# Mutational analysis of a nanobody designed against CodY

The target is the GTP-sensing transcriptional pleiotropic repressor CodY from Bacillota.

Target sequence: MVQIAFSTLSYSELEAIINIIGALEGNEGLLVASKIADQAGITRSVIVNALRKFESAGLIETRSLGMKGTYIKVLNEYLLEELKKKK

Starting nanobody, numbered sequentially along the chain: QVQLVESGGGLVQAGDSLRLSCAASGLTIGDYLMGWFRQAPGREREFVASIESKGTPAYGTDSVKGRFAISRDNAKNTMYLQMNSLKPEDTAVYYCAAGEPYADGDDYDYWGQGTQVTVSS

Structure prediction before any mutation:
Amino acid sequence: MVQIAFSTLSYSELEAIINIIGALEGNEGLLVASKIADQAGITRSVIVNALRKFESAGLIETRSLGMKGTYIKVLNEYLLEELKKKK
Amino acid sequence: QVQLVESGGGLVQAGDSLRLSCAASGLTIGDYLMGWFRQAPGREREFVASIESKGTPAYGTDSVKGRFAISRDNAKNTMYLQMNSLKPEDTAVYYCAAGEPYADGDDYDYWGQGTQVTVSS
Repeated sequence: MVQIAFSTLSYSELEAIINIIGALEGNEGLLVASKIADQAGITRSVIVNALRKFESAGLIETRSLGMKGTYIKVLNEYLLEELKKKK
Repeated sequence: QVQLVESGGGLVQAGDSLRLSCAASGLTIGDYLMGWFRQAPGREREFVASIESKGTPAYGTDSVKGRFAISRDNAKNTMYLQMNSLKPEDTAVYYCAAGEPYADGDDYDYWGQGTQVTVSS
């Protein structure tokens, strides 16, 4: 359940999820973790932990594109709706 | 202590093949984004290939993608780069690197010392 996944996040991990997934156009896109870390003032480990939690919960799927970053696809139809509530 | 040690470099002729190895200690390569980079004299370091924890490879340029293949053996904790149809343009020091999952660019945490590959015409 997407609400349970959100409840496992620290405040900084929630901020990371909002920045990463909230910036997608639609339900998928390219993410550059180093840019999110710099722009939001969030450590790489926080970003990694947040994405691992959501991927292991089946809410997102990722694929490394090497130099360019990470492709992220939202798998859960309610994730974007729940994200709007956390703003 | 994490160490990444490259081997398998050398002097070869155009058209030859080489296989580079990256032996890791102090980390489990299957948990990391593992990558190969190269740097020729006077040039910026260039991404060659990566393999993520799920085993999916990515390649830097089209010319590399058709000729090079990244792989790993988790039991030996070793990553490989098979380089076929080598060209003089492939001459460089080749580095292996290990980064956290979701890494991008050259934002990797651990780097090897490098192994020289020289391709003569």

All structures and binding outcomes are computational predictions, and none has been measured.

## 1. Ala103Arg and Asp104Glu

This CDR3 double mutant should bind CodY more avidly than the starting design, and it becomes the running best. Glu104 keeps the aspartate's contacts with CodY Val32, Ala33 and Ser34 and adds a salt bridge to CodY Arg44, while nanobody Asp107 loses its own. Arg103 replaces a marginal contact with a positive charge near Arg44. The longer acid is thus the likelier contributor, although neither mutation is tested alone.

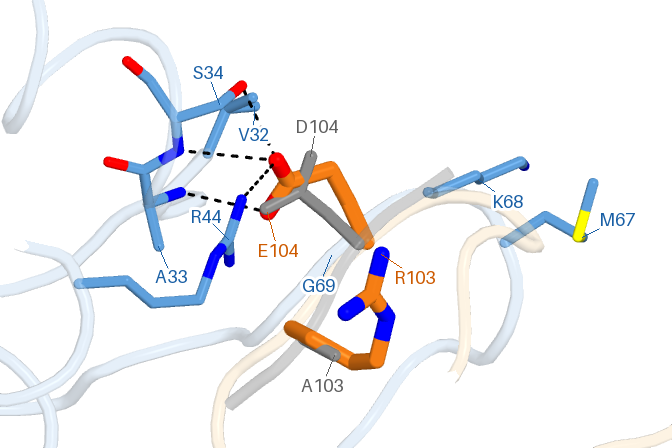
Asp104Glu and Ala103Arg near CodY Ser34 and Arg44, with old side chains gray, new ones orange and target residues blue. Dashes in these pictures mark polar contacts in a single prediction; the discussion ignores those that don't recur across predictions.

## 2. Glu100Thr

The Glu100Thr variant is predicted to associate about as readily as the running best and is not retained. This CDR3 position trades packing against CodY Val48 for hydrogen bonds to CodY Arg44, apparently an even exchange.

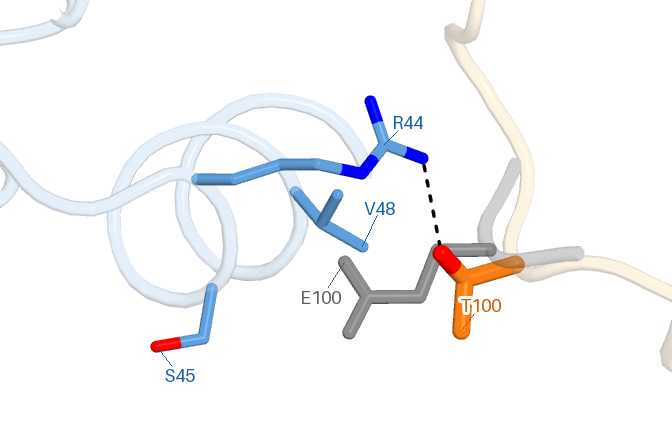
Glu100Thr beside CodY Arg44, Ser45 and Val48.

## 3. Leu33Gly, Glu100Gln and Arg103Leu

These mutations are expected to weaken binding and are discarded. Gly33 in CDR1 loses a faint contact with CodY Ser64, and Gln100 only grazes CodY Val48. Leu103 packs against CodY Ser34, Arg44 and Val48, but nanobody Glu104 loses its hold on CodY Val32 and Ala33. That disturbance may outweigh the new packing.

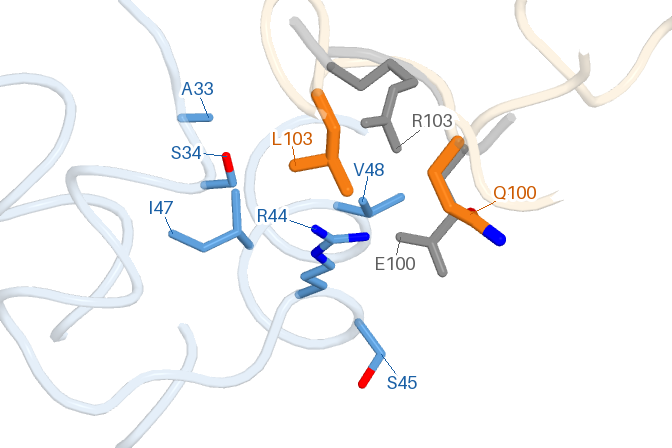
Arg103Leu and Glu100Gln near CodY Ser34, Arg44 and Val48.

## 4. Ala58Leu and Gly105Glu

This mutant should bind far less avidly than the running best and is dropped. No reliable complex is obtained, so the new contacts are unknown. In the running best, Ala58 in CDR2 skims CodY residues 64 to 66, and Gly105 in CDR3 forms a backbone-to-backbone hydrogen bond with CodY Met67. Either larger side chain could crowd this close approach.

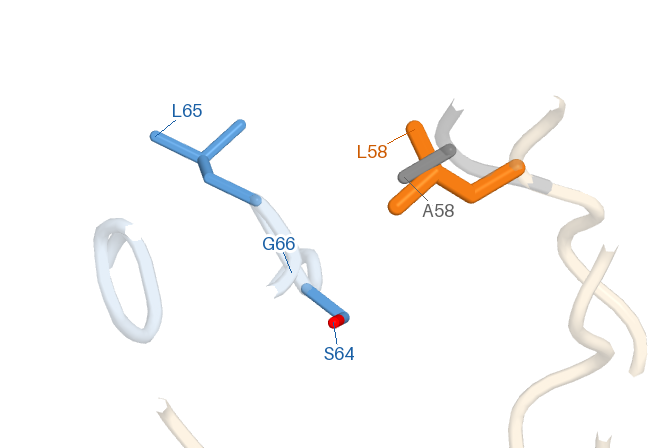
Ala58Leu beside CodY Ser64, Leu65 and Gly66.

## 5. Tyr102Trp, Arg103Lys and Glu104Lys

This CDR3 variant is predicted to associate much less readily, has no dependable binding geometry and is set aside. Tyr102 normally packs against CodY Val48, Leu51, Arg52 and Thr62 and hydrogen-bonds to CodY Glu55. Tryptophan is bulkier and lacks the hydroxyl. Lys103 conserves charge, whereas Lys104 reverses it opposite CodY Arg44, plausibly turning attraction into repulsion.

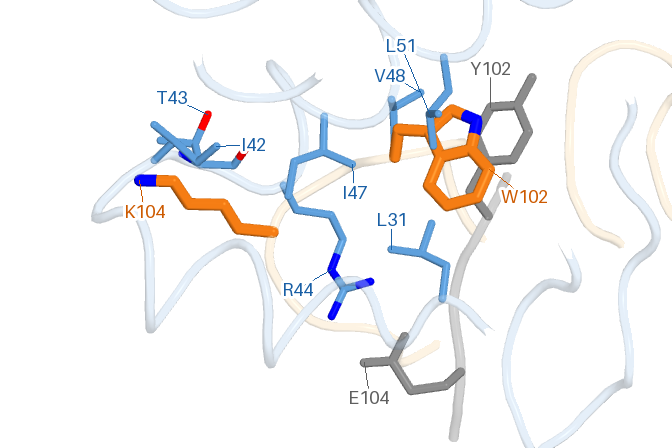
Tyr102Trp and Glu104Lys, laid onto the earlier design's pose, near CodY Arg44, Val48 and Leu51.

## 6. Glu100Tyr

Glu100Tyr is expected to leave binding about as it is, so the running best stands. The glutamate packs against CodY Val48, whereas the tyrosine only brushes Val48 and Arg44. The ring seems to be tolerated without finding a useful surface.

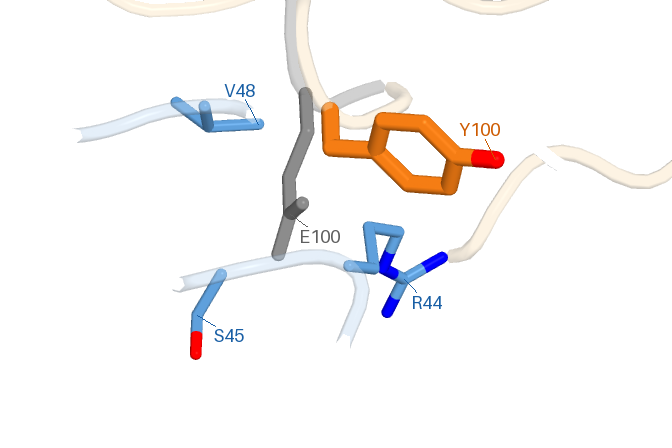
Glu100Tyr beside CodY Arg44, Ser45 and Val48.

## 7. Ser50Asn and Glu104Ile

The double mutant should bind far less avidly, cannot be placed with confidence and is not kept. Isoleucine cannot reproduce the side-chain hydrogen bonds of Glu104 to CodY Ala33 and Ser34, or its salt bridge to Arg44. Ser50 in CDR2 lies lightly against CodY Ser64 and Gly66, so a larger asparagine might also interfere.

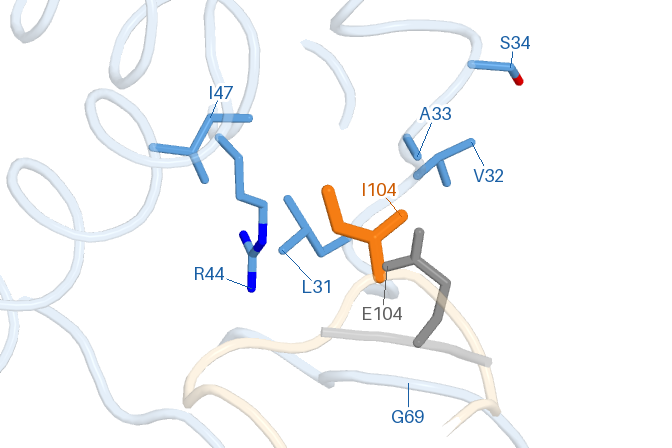
Glu104Ile near CodY Val32, Ala33, Ser34 and Arg44.

## 8. Lys54Phe, Glu104Tyr and Asp106Asn

Association is predicted to be much poorer for this variant, which yields no trustworthy complex and is discarded. Lys54 in CDR2 pairs with CodY Glu55 and hydrogen-bonds to CodY Thr62, interactions unavailable to a phenyl ring. Tyr104 removes the charge facing CodY Arg44, and Asn106 neutralizes a CDR3 residue resting on CodY Met67. The individual costs cannot be separated.

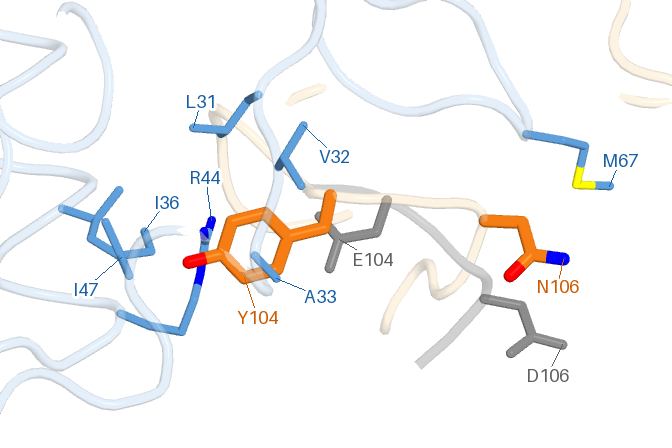
Glu104Tyr and Asp106Asn near CodY Ala33, Arg44 and Met67.

## 9. Glu52Asp

Glu52Asp is expected to improve binding and is carried forward. The shorter CDR2 acid gives up packing against CodY Arg63 but still rests on Ser64 and hydrogen-bonds to its backbone. Nanobody Lys54 also gains packing against CodY Glu55. Aspartate may make the same hydrogen bond with less flexibility, letting the loop settle better against this strand.

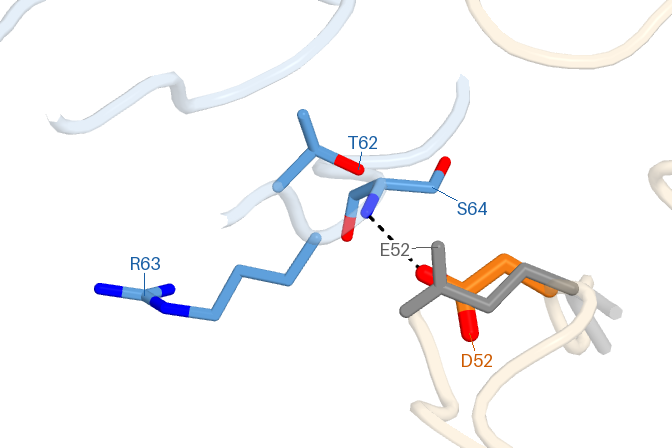
Glu52Asp beside CodY Thr62, Arg63 and Ser64.

## 10. Lys54Gln, Tyr102Val and Glu104Met

This mutant should bind far less avidly than the running best. It has no credible docked arrangement and is dropped. Gln54 and Met104 lack the charges that pair with CodY Glu55 and Arg44, respectively. Val102 is probably too short to cover the surface around CodY Val48 and Leu51, and it has no hydroxyl to offer Glu55.

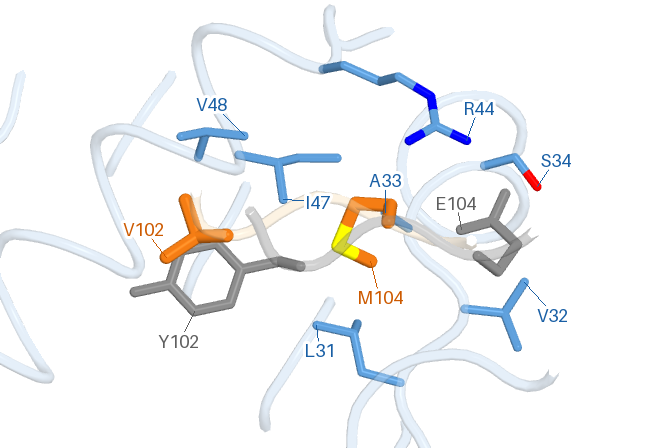
Glu104Met and Tyr102Val, laid onto the earlier design's pose, near CodY Ser34, Arg44 and Val48.

## 11. Ser53Arg

The Ser53Arg variant is predicted to associate about as readily as the running best and is not adopted. Ser53 in CDR2 has no consistent target contact, and arginine brings a like charge close to CodY Arg52. Nanobody Lys54 loses packing on CodY Glu55 and a hydrogen bond to Thr62, with little apparent cost.

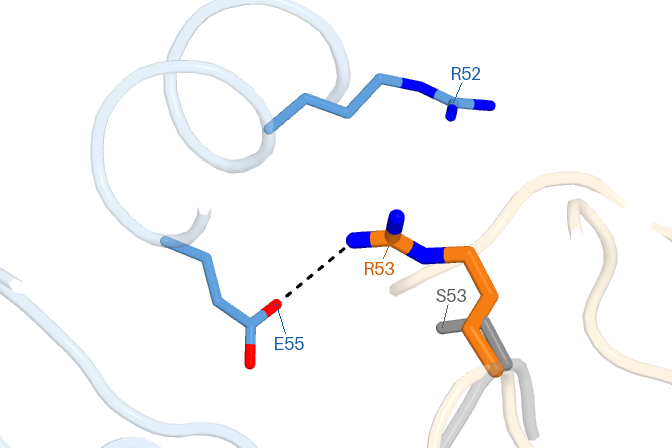
Ser53Arg near CodY Arg52 and Glu55.

## 12. Asp31Asn and Asp52Gly

The pair is expected to weaken binding greatly and is discarded. In CDR1, the backbone hydrogen bond from position 31 to CodY Arg52 fades to a slight touch. Gly52 no longer engages CodY Ser64, and nanobody Lys54 loses a hydrogen bond to CodY Thr62. Loosening CDR2 is a plausible cause, although Asn31 may contribute.

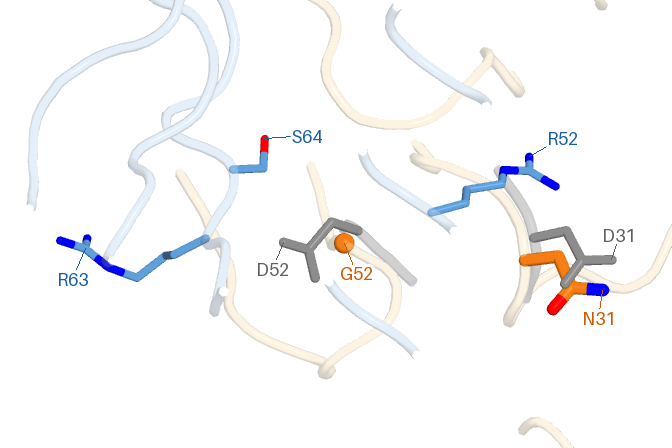
Asp52Gly and Asp31Asn near CodY Arg52, Arg63 and Ser64.

## 13. Ser53Arg, Ala58Val and Glu100Asp

This mutant should bind more avidly, and it becomes the running best. Arg53 remains near CodY Arg52 but here forms a salt bridge with CodY Glu55, while nanobody Lys54 loses some contact with Glu55 and Thr62. Val58 extends packing from CodY Leu65 to Gly66. Asp100 pairs with CodY Arg44 and packs on Val48, both of which the glutamate only grazed. Nanobody Tyr102 gains backbone-mediated hydrogen bonds with CodY Arg44, Leu51 and Arg52. Because Ser53Arg alone is neutral, the gain probably requires at least one of the other mutations.

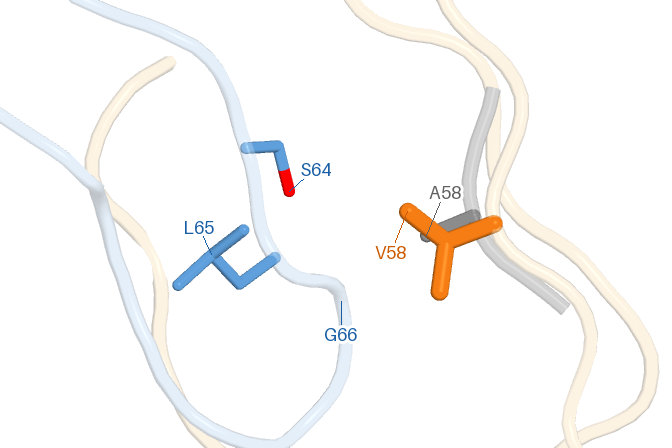
Ala58Val beside CodY Ser64, Leu65 and Gly66.

## 14. Lys54Tyr, Asp100Glu and Arg103Trp

This variant is predicted to associate far less readily, gives no reliable complex and is set aside. Tyr54 replaces a lysine that hydrogen-bonds to the CodY Thr62 backbone. Glu100 lengthens the acid paired with CodY Arg44, and Trp103 introduces a rigid ring beside that same arginine. Since earlier designs accommodate Glu100, the aromatic residues are the stronger suspects.

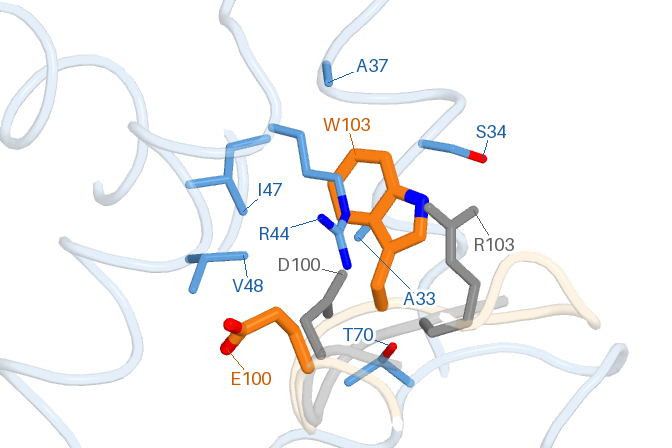
Arg103Trp and Asp100Glu near CodY Ser34, Arg44 and Val48.

## 15. Asp100Gln, Glu104Val and Asp106Glu

These mutations are expected to weaken binding severely, leave the binding geometry uncertain and are not kept. Gln100 and Val104 remove the acids that pair with CodY Arg44, and valine also cannot hydrogen-bond through its side chain to CodY Ala33 and Ser34. These losses seem more consequential than lengthening residue 106 against CodY Met67.

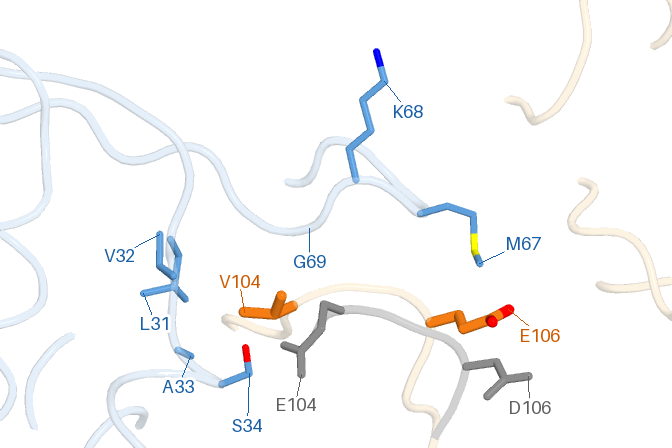
Glu104Val and Asp106Glu near CodY Ala33, Ser34 and Met67.

## 16. Asp52Glu

The Asp52Glu mutant should bind far less avidly, so the running best is retained. Glutamate still packs on CodY Ser64 but loses the hydrogen bond to its backbone. Nanobody Val58 also leaves CodY Leu65, and nanobody Asp100 and Tyr102 lose bonds to CodY Arg44. Glu52 does reach the Ser64 backbone in earlier designs, which suggests that the extra methylene is harder to accommodate in this background.

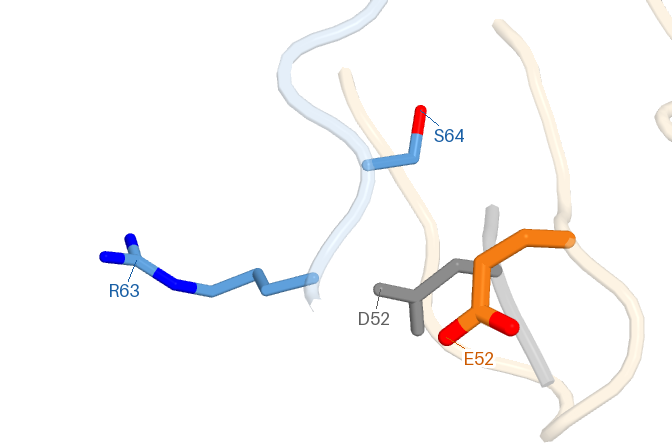
Asp52Glu beside CodY Arg63 and Ser64.

## Overall best design and what the predictions favor

Variant 13 is the overall best and is predicted to bind far better than the start, with a confidently modelled interface. It carries Glu52Asp, Ser53Arg, Ala58Val, Glu100Asp, Ala103Arg and Asp104Glu.

Final sequence: QVQLVESGGGLVQAGDSLRLSCAASGLTIGDYLMGWFRQAPGREREFVASIDRKGTPVYGTDSVKGRFAISRDNAKNTMYLQMNSLKPEDTAVYYCAAGDPYREGDDYDYWGQGTQVTVSS

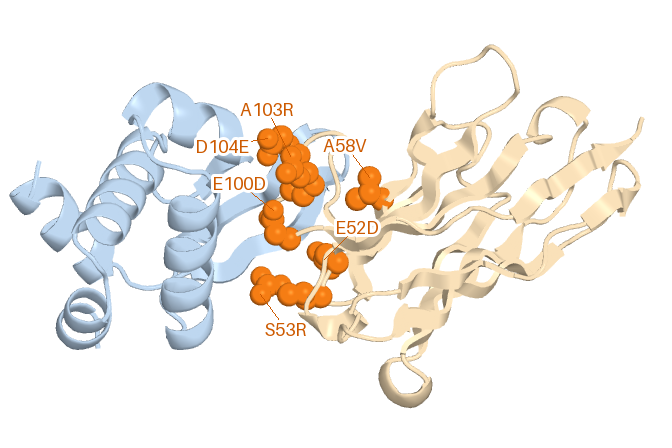
The final complex, with CodY pale blue, the nanobody pale orange and side chains that differ from the start as orange spheres.

In CDR3, the predictions favor acids facing CodY Arg44. Nanobody Glu104 pairs with it while hydrogen-bonding to CodY Ala33 and Ser34, and Asp100 adds a salt bridge from a more tolerant position. Tyr102 supplies a ring for the surface around CodY Val48 and Leu51 and a hydrogen bond to Glu55. Gly105 permits backbone pairing with CodY Met67, against which nanobody Phe47 and Asp106 pack. Arg103 is tolerated despite its charge, but has no demonstrated benefit of its own.

In CDR2, the clearest preference is for the short acid Asp52 against the CodY Ser64 backbone. The favored design also has basic residues at 53 and 54, facing CodY Glu55 and Thr62, and a compact valine at 58 against CodY Leu65 and Gly66.

The predictions argue most directly against lengthening Asp52. They also disfavor removing its side chain, losing the acid at 104, or replacing Lys54, Tyr102 or Gly105, although each of those changes is tested only alongside others.